# Reading a minibinder's interface with a DUF1540 protein

The surface this binder covers is a stretch of strands and loops, where a tyrosine and a tryptophan sit among polar and charged side chains. It belongs to the target, a DUF1540 domain-containing protein from Clostridium.

Target sequence: MAKLNCSVKNCTNNYDSYCCINEIKVVGAQASASEATCCENFQESEDAFTNNIQTPNINLSINCEATNCNHNSNCTCEADYVDINGAWAYECGETKCSSFSCK

Starting minibinder, 88 residues: SHYSEEDEEMFKRKAEMGKVFLRRLMRELGRREGEPYRFNINFLPSKGRFLVEIAVKRPLSEREIREIRRRIQELVGEPVDVEVVVRN

A model of the two together, with the target as the first chain:
């Protein structure tokens, strides 16, 4: 379980930098840098009235395809803190895991 | 993992610092007309550094990127990484 800080404010799952789903997947199996990763679960928020009353998760499970990352163990992230960024993302590929650390 | 109260307080302090830095960036580097830069700044607990994301309307040259990184590092005064993205 990792503490997630997500700056992707226009994701429907984002609430005050927390994620409202309890399991996400970072893709980028051949990533050698953060920019080659992204959050598969990104979903662009609809208009301003997408008011889902969802429980924000301080900690969540992170599956990860980026096996070149030091934090990856058997496609699971073992980092204590994970940062997902992409301030103006309109699609998954414009998000990234900024905690990626290449082996 | 169990949160320490010290960690949570530190993250809150960094978040408040980020708000001050954002206002400073907007004041010193932000556009008034013609050439707006949009800024976003976050403290990254995983790295112990700030991340500044800049949205620009056209690609910047390598020289322009080096200059804006330099100015941001001066204005933030803390360990900071800068990423530039093109958004219209």
């Amino acid at each position: 379980m990792a503490k997630l800080n997500c700056s992707v404010k226009n994701c429907t799952n984002n609430y005050d930098s927390y994620c409202c789903i309890n399991e996400i997947k970072v893709v980028g199996a051949q990533a050698s840098a953060s920019e080659a990763t992204c959050c598969e679960n990104f979903q662009e928020s609809e208009d301003a009235f997408t008011n889902n009353i969802q429980t924000p998760n301080i900690n969540l499970s992170i599956n990860c395809e980026a096996t070149n990352c030091n934090h990856n163990s058997n496609c699971t992230c073992e980092a204590d803190y994970v940062d997902i960024n992409g301030a103006w993302a309109y699609e998954c590929g414009e998000t990234k895991c900024s905690s990626f650390s290449c082996k | 993992s169990h949160y320490s109260e010290e960690d949570e307080e530190m993250f809150k302090r960094k978040a408040e610092m980020g708000k001050v830095f954002l206002r400073r960036l907007m004041r010193e580097l932000g556009r008034r007309e013609g050439e707006p830069y949009r800024f976003n700044i976050n403290f990254l607990p995983s790295k112990g550094r700030f991340l500044v994301e800049i949205a620009v309307k056209r690609p910047l040259s390598e020289r322009e990127i080096r200059e804006i990184r330099r100015r941001i590092q001066e204005l933030v005064g803390e360990p900071v990484d800068v990423e530039v993205v093109v958004r219209n």

Structures and outcomes alike come from computation, and none is measured in an experiment. Each candidate makes one replacement in the reference, meaning the best design so far, and is compared with it.

## 1. I54L

Binder I54, on strand 2, only grazes target W88. Do you expect I54L to hold the target more or less firmly than the reference does?

About as firmly, the prediction says, so I54 stays. Leucine grazes W88 too, and a similar side chain at so marginal a contact probably changes little.

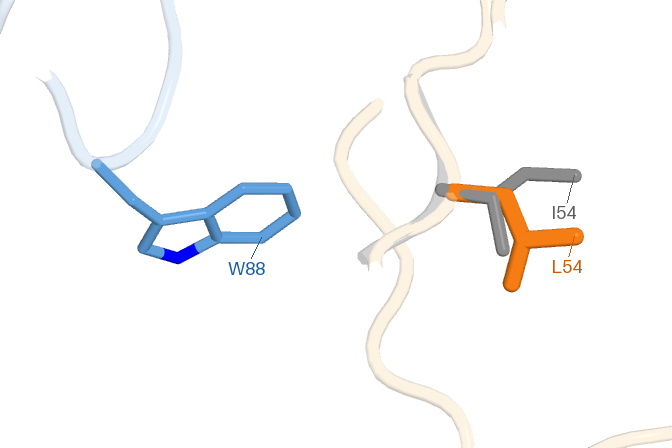
I54L beside target W88, with the old side chain gray, the new one orange and the target blue. The close-ups each come from a single predicted structure, whose polar contacts are dashed; some don't hold up in repeat predictions, and the text doesn't count them.

## 2. L44K

Binder L44, on strand 1, rests against target D83. If L44K were made, would you predict a stronger or weaker binder?

Far weaker in the prediction, and the candidate is dropped. It cannot be placed reliably on the target, so no contacts explain why lysine fails beside a seemingly inviting negative charge.

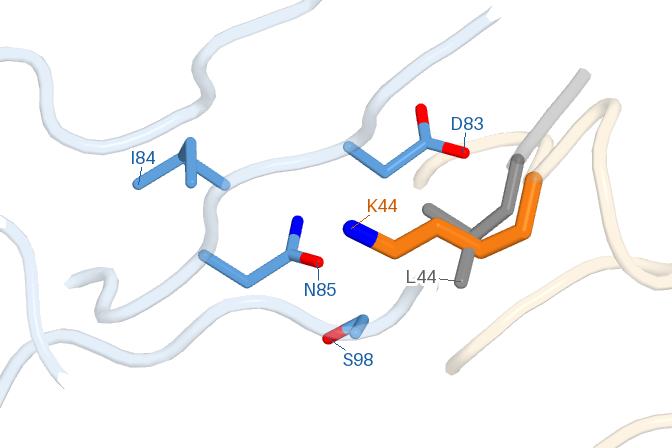
L44K laid onto the reference's pose, with target D83, I84, N85 and S98.

## 3. N40G

Binder N40, on strand 1, lies against target A87 and W88. Would N40G make a stronger or a weaker candidate?

Weaker, as modelled, so the reference stands. The binding arrangement becomes uncertain. Glycine leaves no side chain to meet W88, and its flexibility may also loosen the strand.

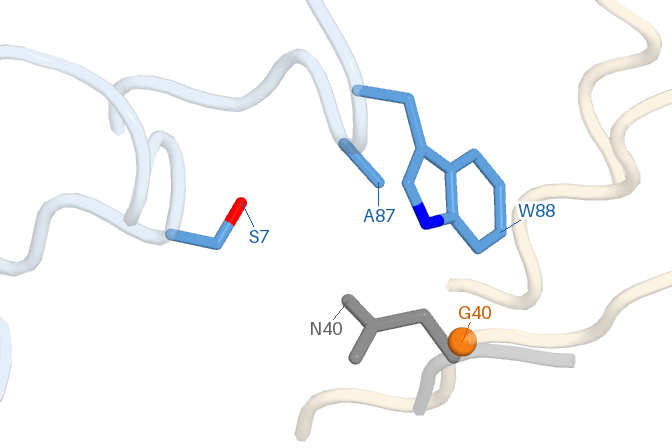
N40G with target S7, A87 and W88.

## 4. S46F

Binder S46, in a loop, touches target Y81, hydrogen-bonds to D83 and S99, and also makes a backbone hydrogen bond to D83. Should S46F go into the next round?

No; it is predicted to undermine binding severely, and no dependable complex emerges. Phenylalanine lacks serine's hydroxyl and is probably too bulky for this spot.

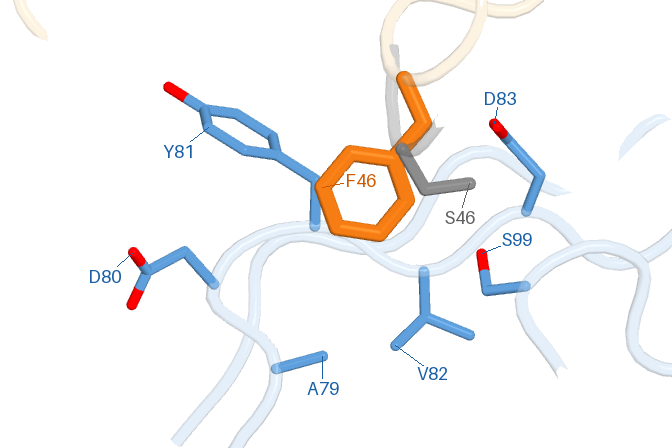
S46F with target Y81, D83, S99 and their neighbours.

## 5. L51T

Binder L51, on strand 2, leans on target N85. Is the L51T candidate going to bind better or worse?

Far worse, by prediction, so L51 stays. With the candidate's placement in doubt, one can only infer that the shorter, more polar threonine fails to cover N85 as leucine does.

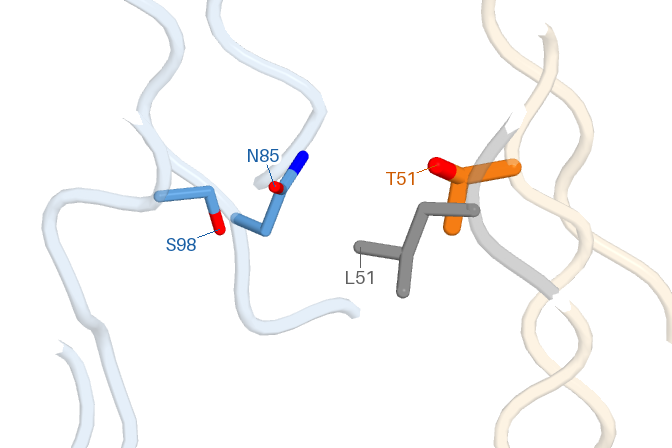
L51T with target N85 and S98.

## 6. L44Q

Binder L44 still sits against target D83. Do you think L44Q leaves the target held more or less firmly?

More firmly, the computation suggests, and this candidate becomes the reference. Q44 keeps the D83 contact and adds a hydrogen bond to target N85. A neutral amide may suit this polar patch better than either leucine or charged lysine. Elsewhere, binder S1, H2 and Y3 gain hydrogen bonds to target M1, D80 and N59 respectively, and binder E83 is no longer near the like charge of target E35. These shifts may also help.

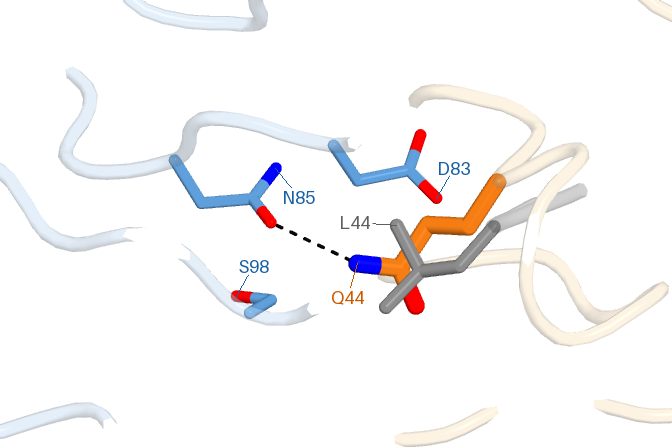
L44Q with target D83, N85 and S98.

## 7. D7E

Binder D7, on helix 1, hydrogen-bonds to target Y81. With D7E made, would you call the result a stronger or weaker binder?

Weaker, as computed, so D7 is kept. Glutamate still bonds to Y81, but binder H2 loses its backbone hydrogen bond to target D80. The longer side chain may nudge the binder's N-terminus aside.

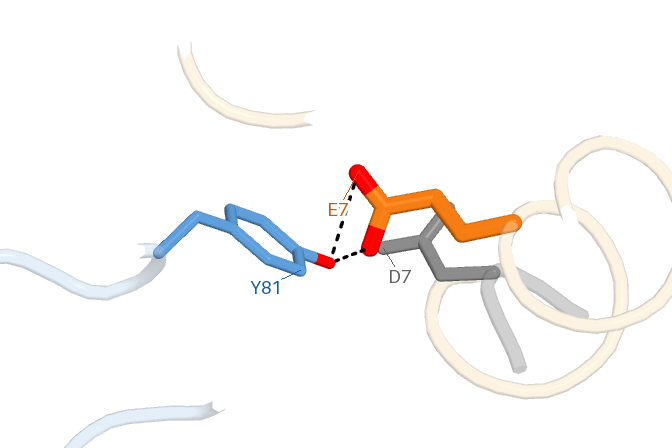
D7E with target Y81.

## 8. R87F

Binder R87, on strand 3, forms a salt bridge with target E94, hydrogen-bonds to the W88 backbone and lies against W88 and Y90. Would R87F be a stronger or a weaker candidate?

Much weaker, the prediction indicates, and R87 stays. The candidate has no trustworthy bound position. A phenyl ring might suit the aromatic neighbours, but it can supply neither the salt bridge nor the hydrogen bond, which likely matter more.

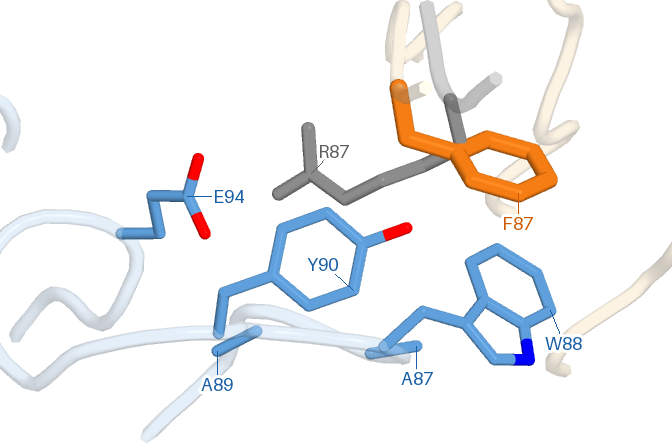
R87F laid onto the reference's pose, with target W88, Y90, E94 and their neighbours.

## 9. E53Q

Binder E53, on strand 2, hydrogen-bonds to target S7 and the backbone of G86 and A87, while touching A87 and W88. Should E53Q be carried forward?

No; predicted binding falls sharply, leaving the complex ill defined. Glutamine is nearly the same size, which suggests that the charged carboxylate matters, probably as an acceptor for the target loop's backbone NH groups.

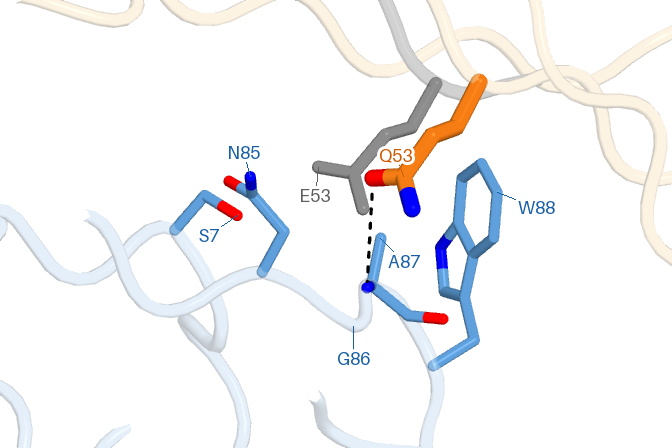
E53Q with target S7 and N85 through W88.

## 10. S46L

Binder S46 sits against target Y81 and hydrogen-bonds to D83 and S99. Is the S46L candidate going to bind worse or better?

Far worse, as modelled, and it is set aside with no reliable fit to inspect. Leucine is smaller than phenylalanine, but it likewise offers no hydroxyl and may still crowd the site.

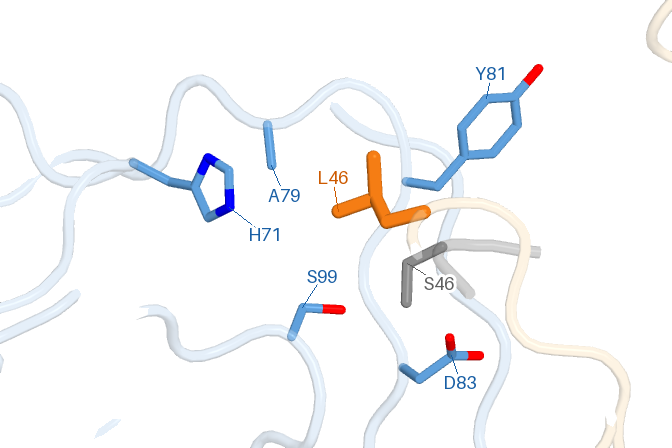
S46L with target H71, A79, Y81, D83 and S99.

## 11. S46T

S46T adds a methyl group to the binder serine that meets target Y81, D83 and S99. Do you expect a firmer or a looser hold?

A much looser one is predicted, with no clear binding arrangement, so serine stays. A hydroxyl alone is apparently not enough: threonine's branch may not fit, or may turn the hydroxyl away from its partners.

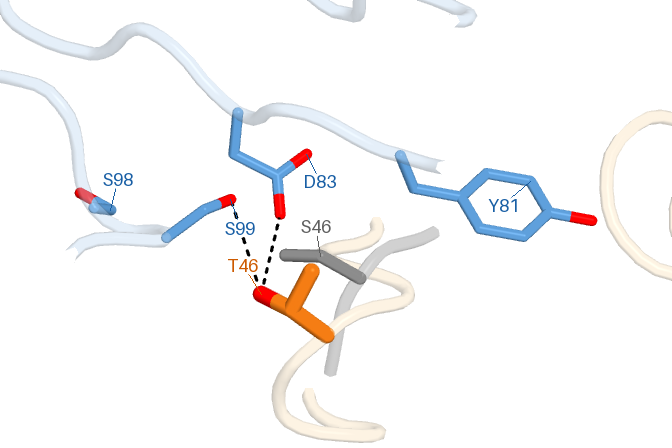
S46T with target Y81, D83, S98 and S99.

## 12. N40D

In the current reference, binder N40 hydrogen-bonds to the backbone of target S7 and touches A87 and W88. If N40D were made, would the binder be stronger or weaker?

Far stronger, by prediction, and it becomes the reference. D40 keeps the W88 contact and trades the others for a salt bridge with target K9. That pairing, open to neither asparagine nor glycine, is the likely gain.

Binder N42 also gains a hydrogen bond to K9, although binder K19 now brings a like charge near that residue. The N-terminal bonds to target M1, D80 and N59 disappear, while binder Y3 gains a backbone hydrogen bond to target Y81.

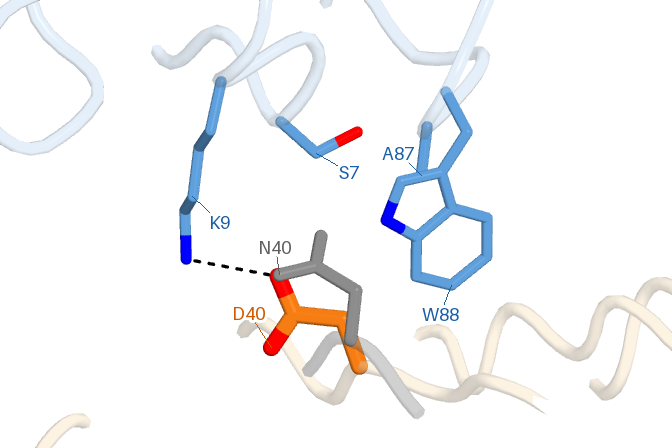
N40D with target S7, K9, A87 and W88.

## 13. K47L

Binder K47, in a loop, only brushes target D83 and S98. Would K47L give a stronger or a weaker candidate?

Stronger, the computation suggests, making this the new reference. L47 settles against S98. Lysine forms no salt bridge here, so exchanging its charge for closer packing plausibly costs little.

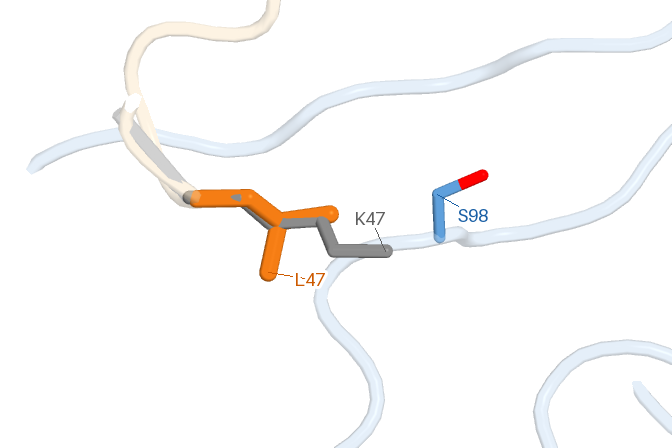
K47L with target S98.

## 14. A55H

Binder A55, on strand 2, sits against target W88. Does A55H belong in the next round?

No; it is expected to weaken binding greatly, and the candidate cannot be positioned with confidence. Histidine's ring probably needs space that the tryptophan occupies.

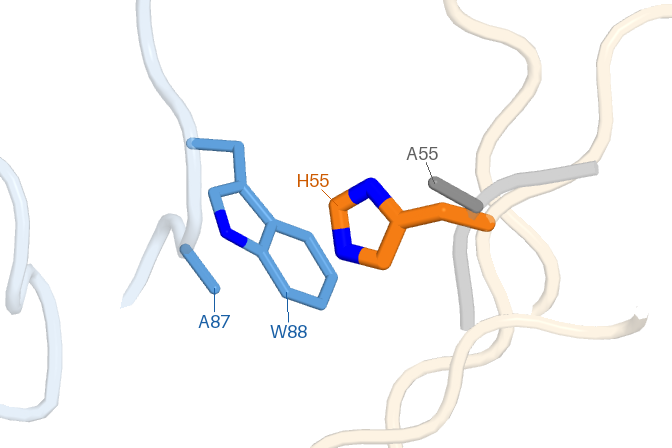
A55H with target A87 and W88.

## 15. S46H

Binder S46, now next to L47, retains its contacts with target Y81, D83 and S99. Will the S46H candidate bind better or worse?

Far worse in the prediction, which yields no convincing complex, so S46 remains. Histidine can form hydrogen bonds, but like phenylalanine, leucine and threonine it is larger than serine, pointing to a lack of room.

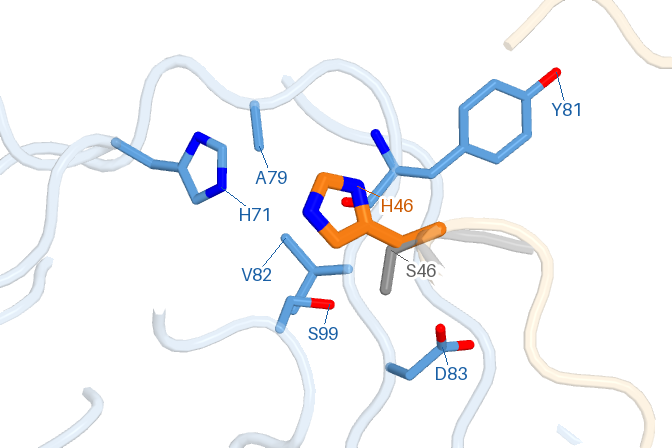
S46H with target Y81, D83, S99 and their neighbours.

## 16. R38V

Binder R38, on strand 1, lies against target W88. Would you say R38V leaves the target bound more or less firmly?

Less firmly, as computed, so R38 is kept. Valine still touches W88, and binder F11, N42 and E53 gain contacts with target Y81, S7 and W88 respectively. Binder K19 also no longer sits near target K9. However, binder Y3 loses its backbone bond to target Y81, and binder K12 its salt bridge with target D16. Those losses may outweigh the gains, though the local contacts do not explain them.

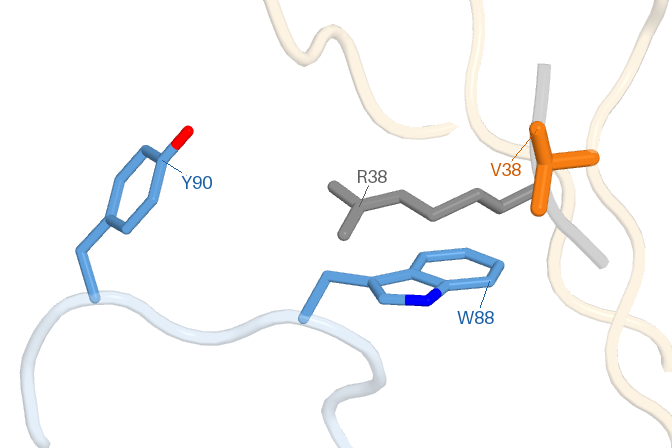
R38V with target W88 and Y90.

## 17. N42E

Binder N42, on strand 1, hydrogen-bonds to target K9. If N42E were made, would you expect a stronger or weaker binder?

Weaker, the prediction says, and N42 stays. E42 forms a salt bridge with K9, hydrogen-bonds to target N5 and S17 and touches S7, while binder E53 gains contact with target W88. The salt bridge from binder K12 to target D16 is lost, which may contribute, but the contacts give no clear explanation.

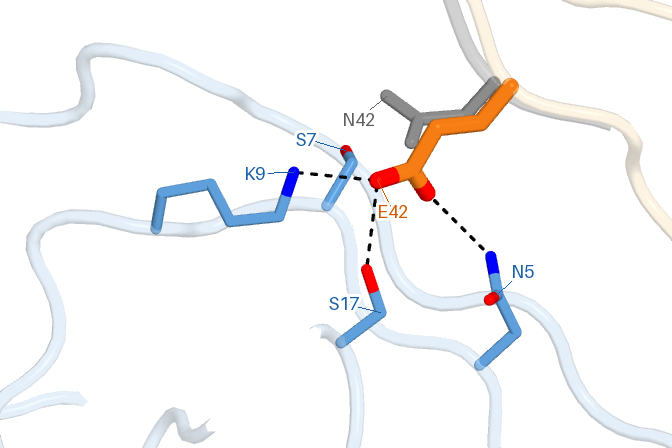
N42E with target N5, S7, K9 and S17.

## The resulting design and what this target wants

The best design carries L44Q, N40D and K47L. It is predicted to bind far better than the start, and its interface is modelled with confidence.

Final sequence: SHYSEEDEEMFKRKAEMGKVFLRRLMRELGRREGEPYRFDINFQPSLGRFLVEIAVKRPLSEREIREIRRRIQELVGEPVDVEVVVRN

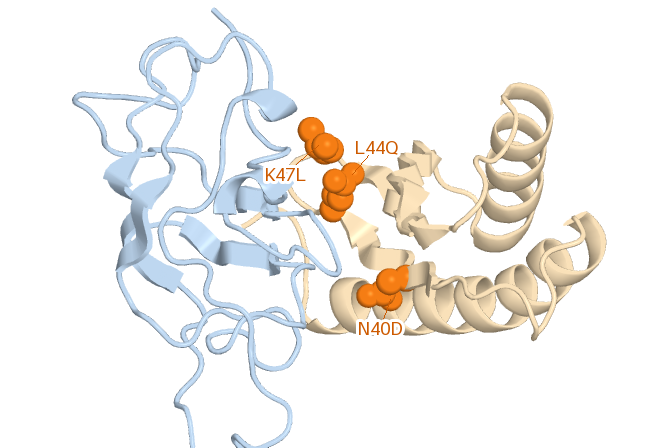
The whole final complex, with the target pale blue, the binder pale orange and the side chains changed by N40D, L44Q and K47L as orange spheres.

Around target Y81, D83, N85, S98 and S99, the predictions favor a binder with a small, hydrogen-bonding serine at 46, a neutral amide at 44 and leucines for packing at 47 and 51. Along the target's W88 loop, they favor a carboxylate at 53 facing the backbone, a small alanine at 55 and arginines at 38 and 87, the latter pairing with target E94. Near target K9, they favor aspartate at binder position 40 beside a neutral asparagine at 42.

They disfavor added bulk at binder positions 46 and 55, loss of charge at 53 and 87, lysine at 44, threonine at 51 and glycine at 40. Even conservative replacements such as S46T, E53Q and D7E lower predicted binding, and extra contacts, as with N42E, do not guarantee a gain.